Designing a minibinder for a DUF7344 domain-containing protein

The target is a DUF7344 domain-containing protein from Halomicroarcula marina, with this sequence: MSHDAAEETVAERPKCVWDDQTLSLLASARRRTVVAVLAEAADTTHTLDSLAARVAEREAVDGGEDVPTHRVTADLHHVHLPKLDAAGVLEYDSDQRTVVARETARLESLLDVF

The starting minibinder has this sequence: PSREEIASELKRRLKDVFKSFVKVLDKKERKEEEGESEEVIELLSAILRSIFRDFNSIWLEYEEVSN

Structure prediction before any mutation:
Amino acid sequence: MSHDAAEETVAERPKCVWDDQTLSLLASARRRTVVAVLAEAADTTHTLDSLAARVAEREAVDGGEDVPTHRVTADLHHVHLPKLDAAGVLEYDSDQRTVVARETARLESLLDVF
Amino acid sequence: PSREEIASELKRRLKDVFKSFVKVLDKKERKEEEGESEEVIELLSAILRSIFRDFNSIWLEYEEVSN
Repeated sequence: MSHDAAEETVAERPKCVWDDQTLSLLASARRRTVVAVLAEAADTTHTLDSLAARVAEREAVDGGEDVPTHRVTADLHHVHLPKLDAAGVLEYDSDQRTVVARETARLESLLDVF
Repeated sequence: PSREEIASELKRRLKDVFKSFVKVLDKKERKEEEGESEEVIELLSAILRSIFRDFNSIWLEYEEVSN
């Protein structure tokens, strides 16, 4: 049995708290807003529509352009929630249009830096 | 320096590094849309990997000091 672990696992790999996928996820201001809204919420389960309304409201307060909520809804549904789901930050059921927060507490420390 | 002073400086560095990461990422995405050469795209990707390594290194120091 050959000892080939060195090619598949790097024994001296440095500690890496964040991966580049996570940093790339948070490069989008809208995805940061989604995570912040979910982390601040008392409930872990949300509808797409309720989440989009809160994101739109927060973006307007933060000096963003006044974007209609239906545009935010479409953007979250097609782009941002699927990316956040694939990364394990939340669970998005596109058929039921429900969002369940998962790793939002872990990302709060990153958001606090920004 | 106190732990609080070290943590504050590390947090400042993290913000600066992240801003650089976002700036380079935005540039890479724009160049991809413009059909820029693969060589330029690969250079930007290498820069992003370098910034990412810096961010994680500083983050580990920040966590150690903050705990």

Every structure here is computed, and every verdict rests on a predicted interface score rather than a measured affinity.

What happens when the binder receives K15R in its first helix and N56S in its second? The pair is computed to be strongly favorable. Binder K15 rests against target V113, and R15 keeps that contact while adding a hydrogen bond to the V113 backbone, a job that suits arginine's long reach and many donor groups. Binder N56 touches target C16 and W18 and hydrogen-bonds to the backbone of V17 and W18, whereas the shorter S56 makes no steady contact in this model. Elsewhere, binder F18 gains target A27, binder F52 loses target C16, and binder W59 and L60 lose target V17.

The new hydrogen bond is a tempting explanation, but the replacements arrive together, so neither can take the credit alone. Both are kept, and this becomes the working design.

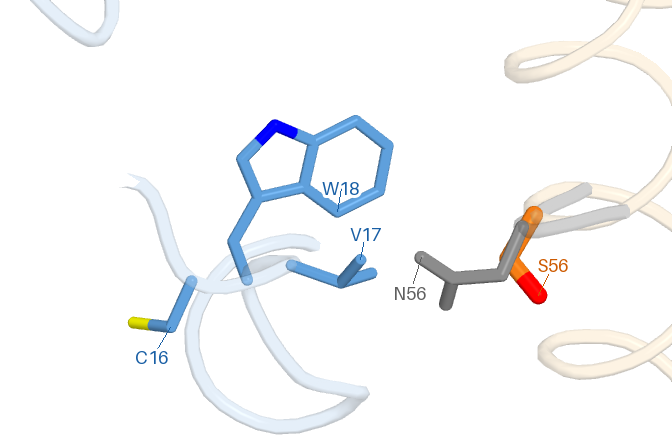
N56S is shown beside target C16, V17 and W18, with the old side chain gray, the new one orange and the target's residues blue. Throughout, dashed lines are the polar contacts of just the one model drawn; a bond that most other predictions lack is treated as absent in the text.

What does F52A, in the binder's second helix, do to that design? It is predicted to be helpful. F52 lies against target W18, D19, D20 and L23, and A52 keeps only the aspartates. However, binder F21 and R49 now reach target D20, and binder S56 meets target C16. A bulky, nonpolar ring is a poor partner for acidic side chains, and removing it may let the neighboring residues settle closer. F52A joins K15R/N56S in the working design.

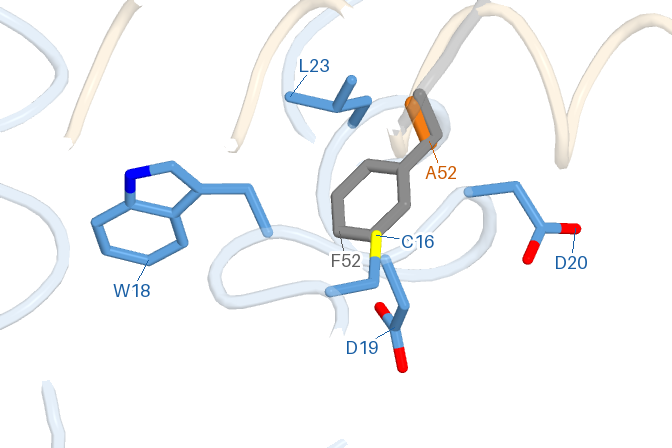
F52A is shown with target C16, W18, D19, D20 and L23, the old binder laid onto the new pose.

How does D26R/D54T fare, with a replacement in each helix? It is far inferior by the score. Neither binder aspartate touches the target steadily, yet with arginine and threonine in their places the model cannot position the binder with confidence. No lost contact accounts for this, and the pair alone does not show which replacement is responsible. The working design stays as it is.

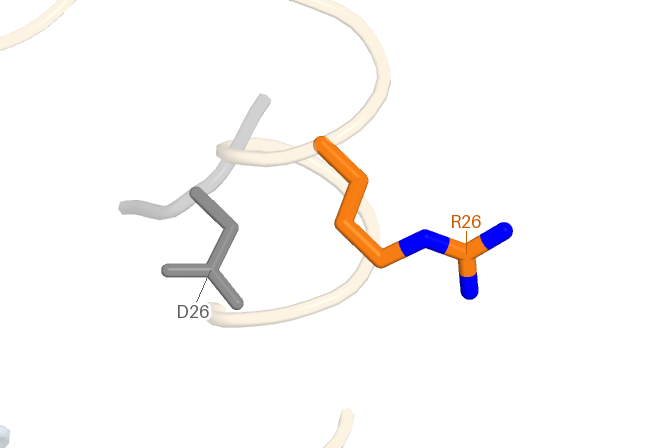
D26R is shown with the variant laid onto the earlier design's pose and no target residue near enough to draw.

What about S50D/E61I, both in the second helix? This design is computed to be highly unfavorable and is set aside. Binder S50 and E61 have no steady partners on the target, and the variant has no reliable binding arrangement. Aspartate tends to be a weak helix former, and isoleucine exchanges a charge for a branched, nonpolar group. Either might disturb the binder, but the contacts offer no evidence on this.

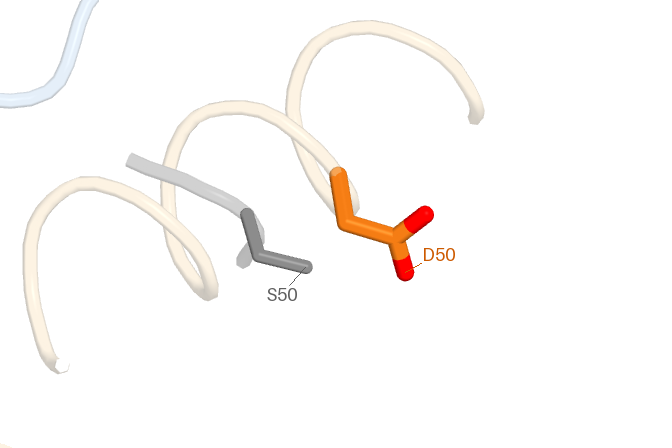
S50D is shown with the variant laid onto the earlier design's pose, without any target residue in range.

How does the first helix respond to E9F? The replacement is predicted to be very harmful. Binder E9 makes no lasting contact with the target, but with F9 the placement of the binder becomes uncertain. A large aromatic group in place of a charged one could favor other ways of packing, although that is only a guess. The glutamate stays.

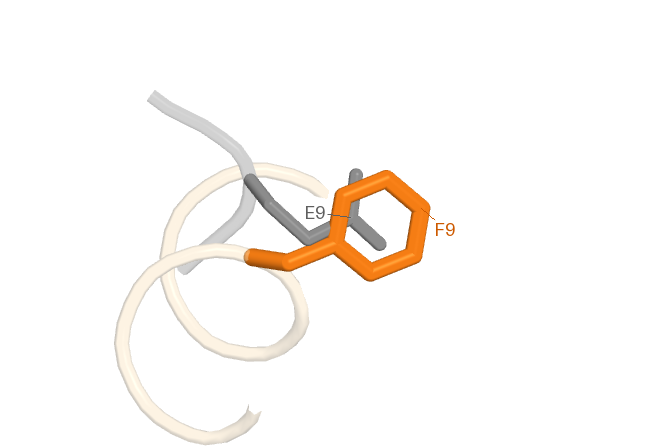
E9F is shown in close-up, with no target residue close enough to appear.

What does D54T do on its own? By the score, it is much inferior to the working design. Binder D54 has no steady target contact to lose, yet T54 is enough to leave the complex without a dependable model. Threonine removes a negative charge and puts a branched side chain in the helix, so the effect may be indirect. It is not kept.

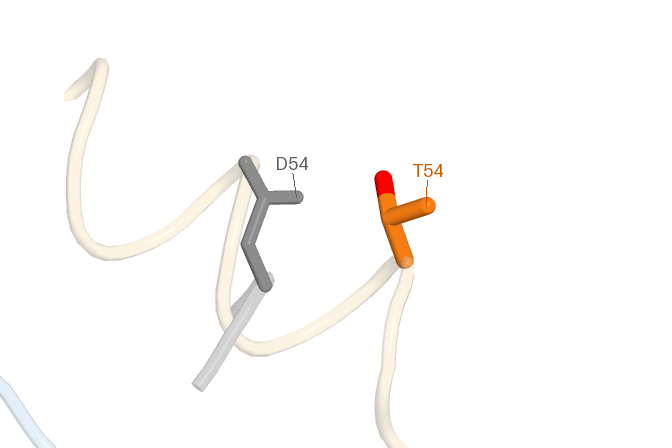
D54T is shown with the variant laid onto the earlier design's pose and no target residue nearby.

And D26R on its own? It too is computed to be strongly unfavorable. Binder D26 holds no target residue, and with the charge reversed to R26 no convincing arrangement emerges. The contacts leave the cause open, but the earlier pair is now easier to read: each half of D26R/D54T is enough for a large predicted loss. D26 remains.

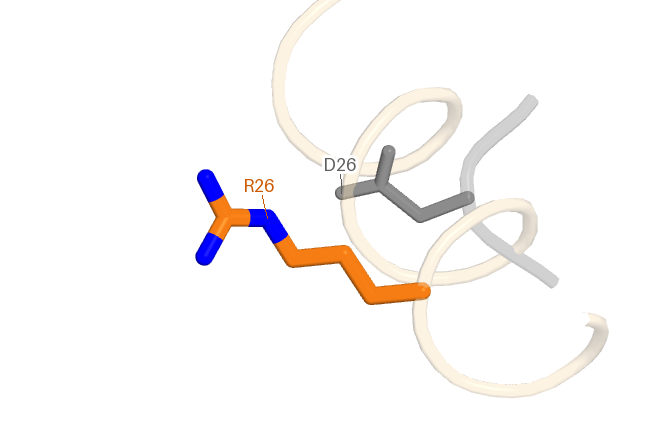
D26R is shown in the single variant, laid onto the earlier design's pose, with no target residue in range.

What follows from E63I, near the end of the second helix? A large harmful effect is predicted. Binder E63 does not steadily engage the target, and I63 leaves the model unsure where the binder belongs. As with E9F, an acidic side chain becomes a nonpolar one, though no particular contact explains the decline. The working design is unchanged.

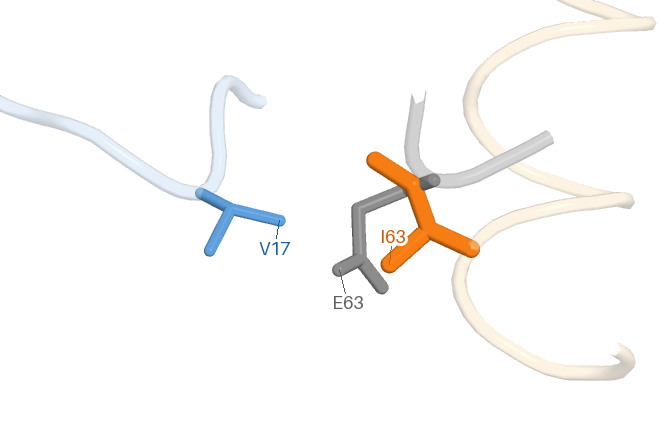
E63I is shown with target V17.

What happens when D26R is combined with A46K in the second helix? The combination is far inferior by the score and is dropped. Neither binder D26 nor A46 has a steady target contact, and the variant cannot be placed reliably. Since D26R does this much alone, the design shows only that A46K fails to rescue it.

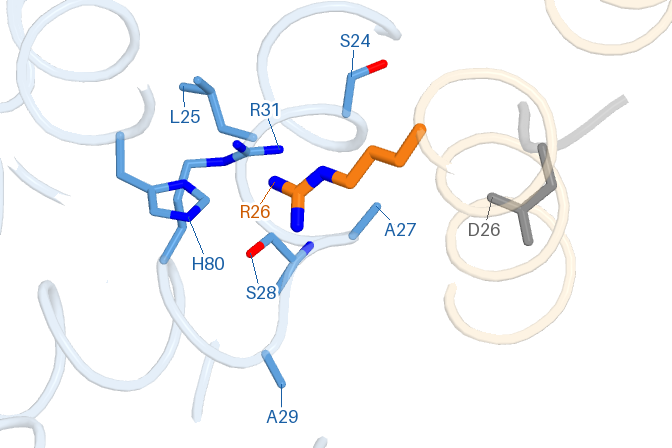
D26R is shown with the variant laid onto the earlier design's pose, along with target S24, L25, A27, S28, A29, R31 and H80.

How does K27Y, in the first helix, compare? It is predicted to be harmless, ranking about level with the working design. Neither lysine nor tyrosine at binder position 27 makes steady contact with the target, so the ring seems to have nothing there to grip or obstruct. This position accepts a large change in chemistry, but with no gain, K27 is retained.

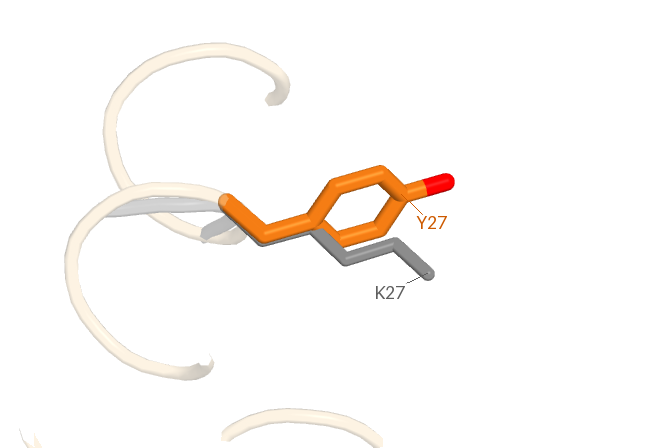
K27Y is shown with the old binder laid onto the new pose and no target residue near enough to draw.

What is the effect of W59D in the second helix? It is computed to be severely unfavorable. Binder W59 packs against target W18, S109, L110 and V113, bridging parts of the target that lie far apart in sequence. With D59, the model loses any trustworthy placement. The likely reason is that a small, charged side chain cannot cover this mostly nonpolar patch as the broad tryptophan ring does. W59 stays.

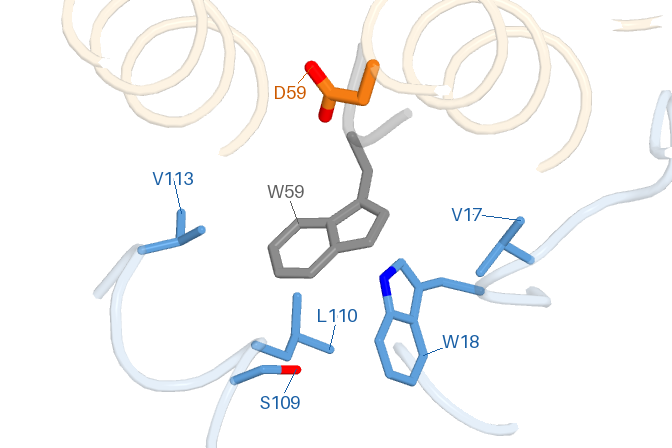
W59D is shown with target V17, W18, S109, L110 and V113, the variant laid onto the earlier design's pose.

What do E9F/D26R do together in the first helix? The design is predicted to be very harmful to the interface and is not adopted. Neither original residue touches the target steadily, and the binder's position again becomes uncertain. Each replacement has this effect separately, and nothing suggests that they offset each other.

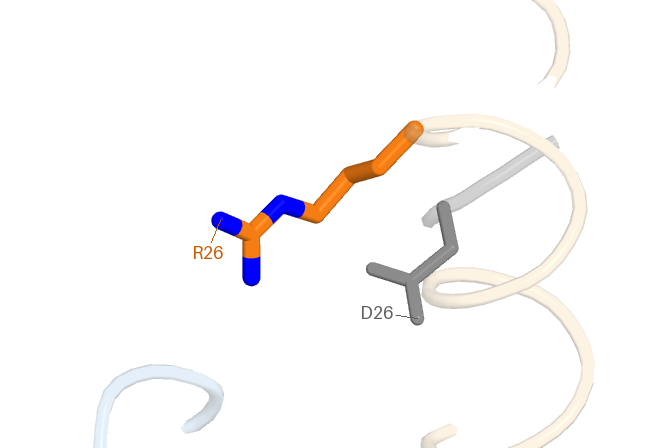
D26R from the E9F/D26R variant is laid onto the earlier design's pose, with no target residue in range.

How does R13E/D26R fare, with opposite charge reversals in the first helix? By the score it is greatly inferior, so it is left behind. Binder R13 and D26 both lack steady target partners, and the variant yields no secure model of the complex. The swap preserves the binder's net charge, which suggests that the trouble with D26R goes beyond total charge. R13E is not tested alone, however, and could carry a cost of its own.

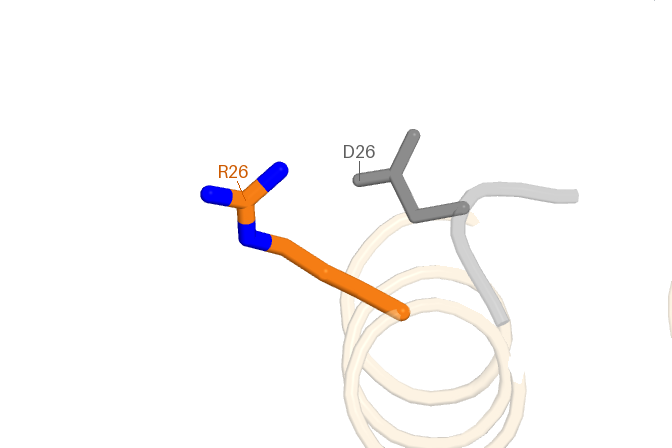
D26R from the R13E/D26R variant is laid onto the earlier design's pose, with no target residue close by.

What comes of R49N/S56L in the second helix? The pair is computed to be markedly unfavorable. Binder R49 lies against target D20, which the shorter, neutral N49 only grazes. In the working design as now modelled, binder S56 touches target C16 and V17 and hydrogen-bonds to the backbone of V17 and W18. L56 merely rests on target W18. Binder A52 also loses target D19, and binder L60 loses target V17.

Leucine has no side-chain group for hydrogen bonding, and its bulk may hold the helix away from this loop. Asparagine also gives up a positive charge beside an aspartate. Either could contribute, and both are discarded.

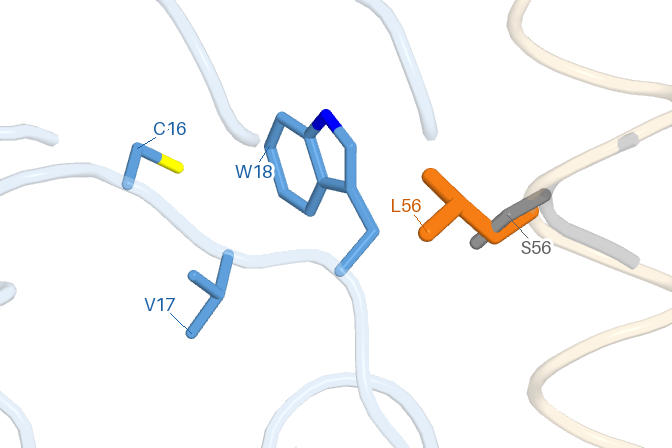
S56L is shown with target C16, V17 and W18.

What does R30K do in the first helix? It is computed to be essentially neutral. Neither side chain at binder position 30 contacts the target steadily, and the positive charge is conserved. Binder R49 does lose its contact with target D20, with little change in the ranking, which hints that this contact is dispensable. R30 is kept.

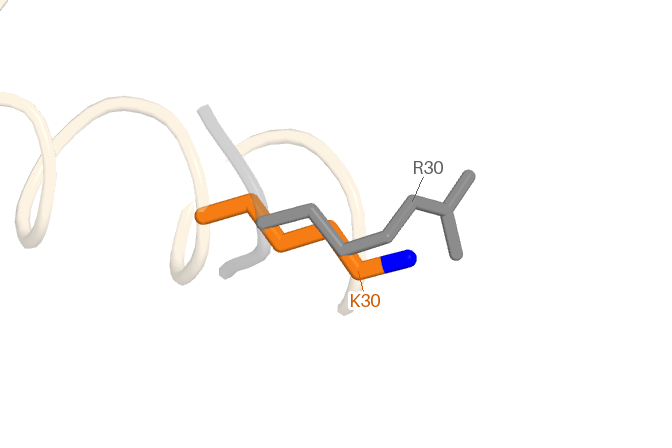
R30K is shown in close-up, with no target residue near enough to appear.

How does the second helix take A52L/S56P? The predicted effect is strongly harmful. Binder A52 sits against target D19 and D20, and S56 bonds to the backbone of the neighboring target loop, but the variant has no confidently modelled arrangement. Leucine restores nonpolar bulk where trimming phenylalanine is favorable, while proline removes the serine hydroxyl and tends to kink helices. Both are plausible causes, and this design cannot separate them. Neither is carried forward.

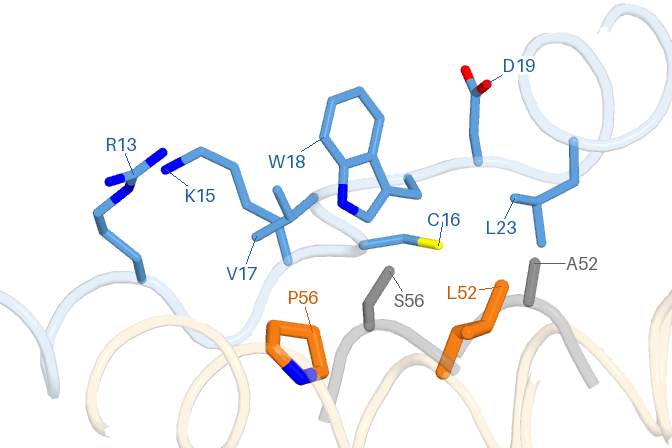
S56P and A52L are shown with target R13, K15, C16, V17, W18, D19 and L23, the variant laid onto the earlier design's pose.

The best design overall is K15R/F52A/N56S, which is far superior to the start by the score and has a confidently predicted interface. Its sequence is: PSREEIASELKRRLRDVFKSFVKVLDKKERKEEEGESEEVIELLSAILRSIARDFSSIWLEYEEVSN

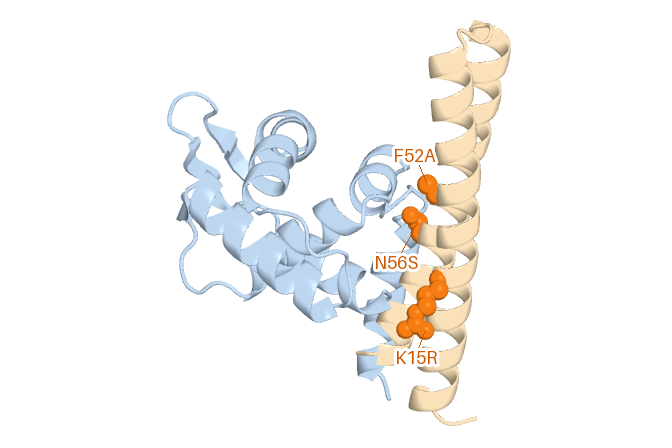
The whole final complex is shown with the target pale blue, the binder pale orange and the side chains that differ from the start as orange spheres.

For this target, the predictions favor a largely nonpolar binder face with polar groups that reach the target's backbone. On the first helix, binder K11, L14 and R15 gather around target V113, with R15 bonding to its backbone. Binder F18, F21, V22 and L25 together cover target D20, L23, S24, A27 and F114. On the second helix, binder F55 meets target W18, L23 and L110, R53 touches target C16, and L60 touches target V17. Apart from position 15, these roles are read from the structure and are not tested by replacement.

The clearest preferences are for a large aromatic residue at binder position 59 and a small one at 52, beside target D19 and D20. Serine at 56 and arginine at 15 are favored as a pair, and designs with leucine or proline at 56 rank poorly, though each carries another replacement. The predictions argue against aspartate at 59 and against E9F, D26R, D54T and E63I. Binder positions 27 and 30 tolerate the replacements tried, but a residue that makes no contact with the target is not necessarily free to change.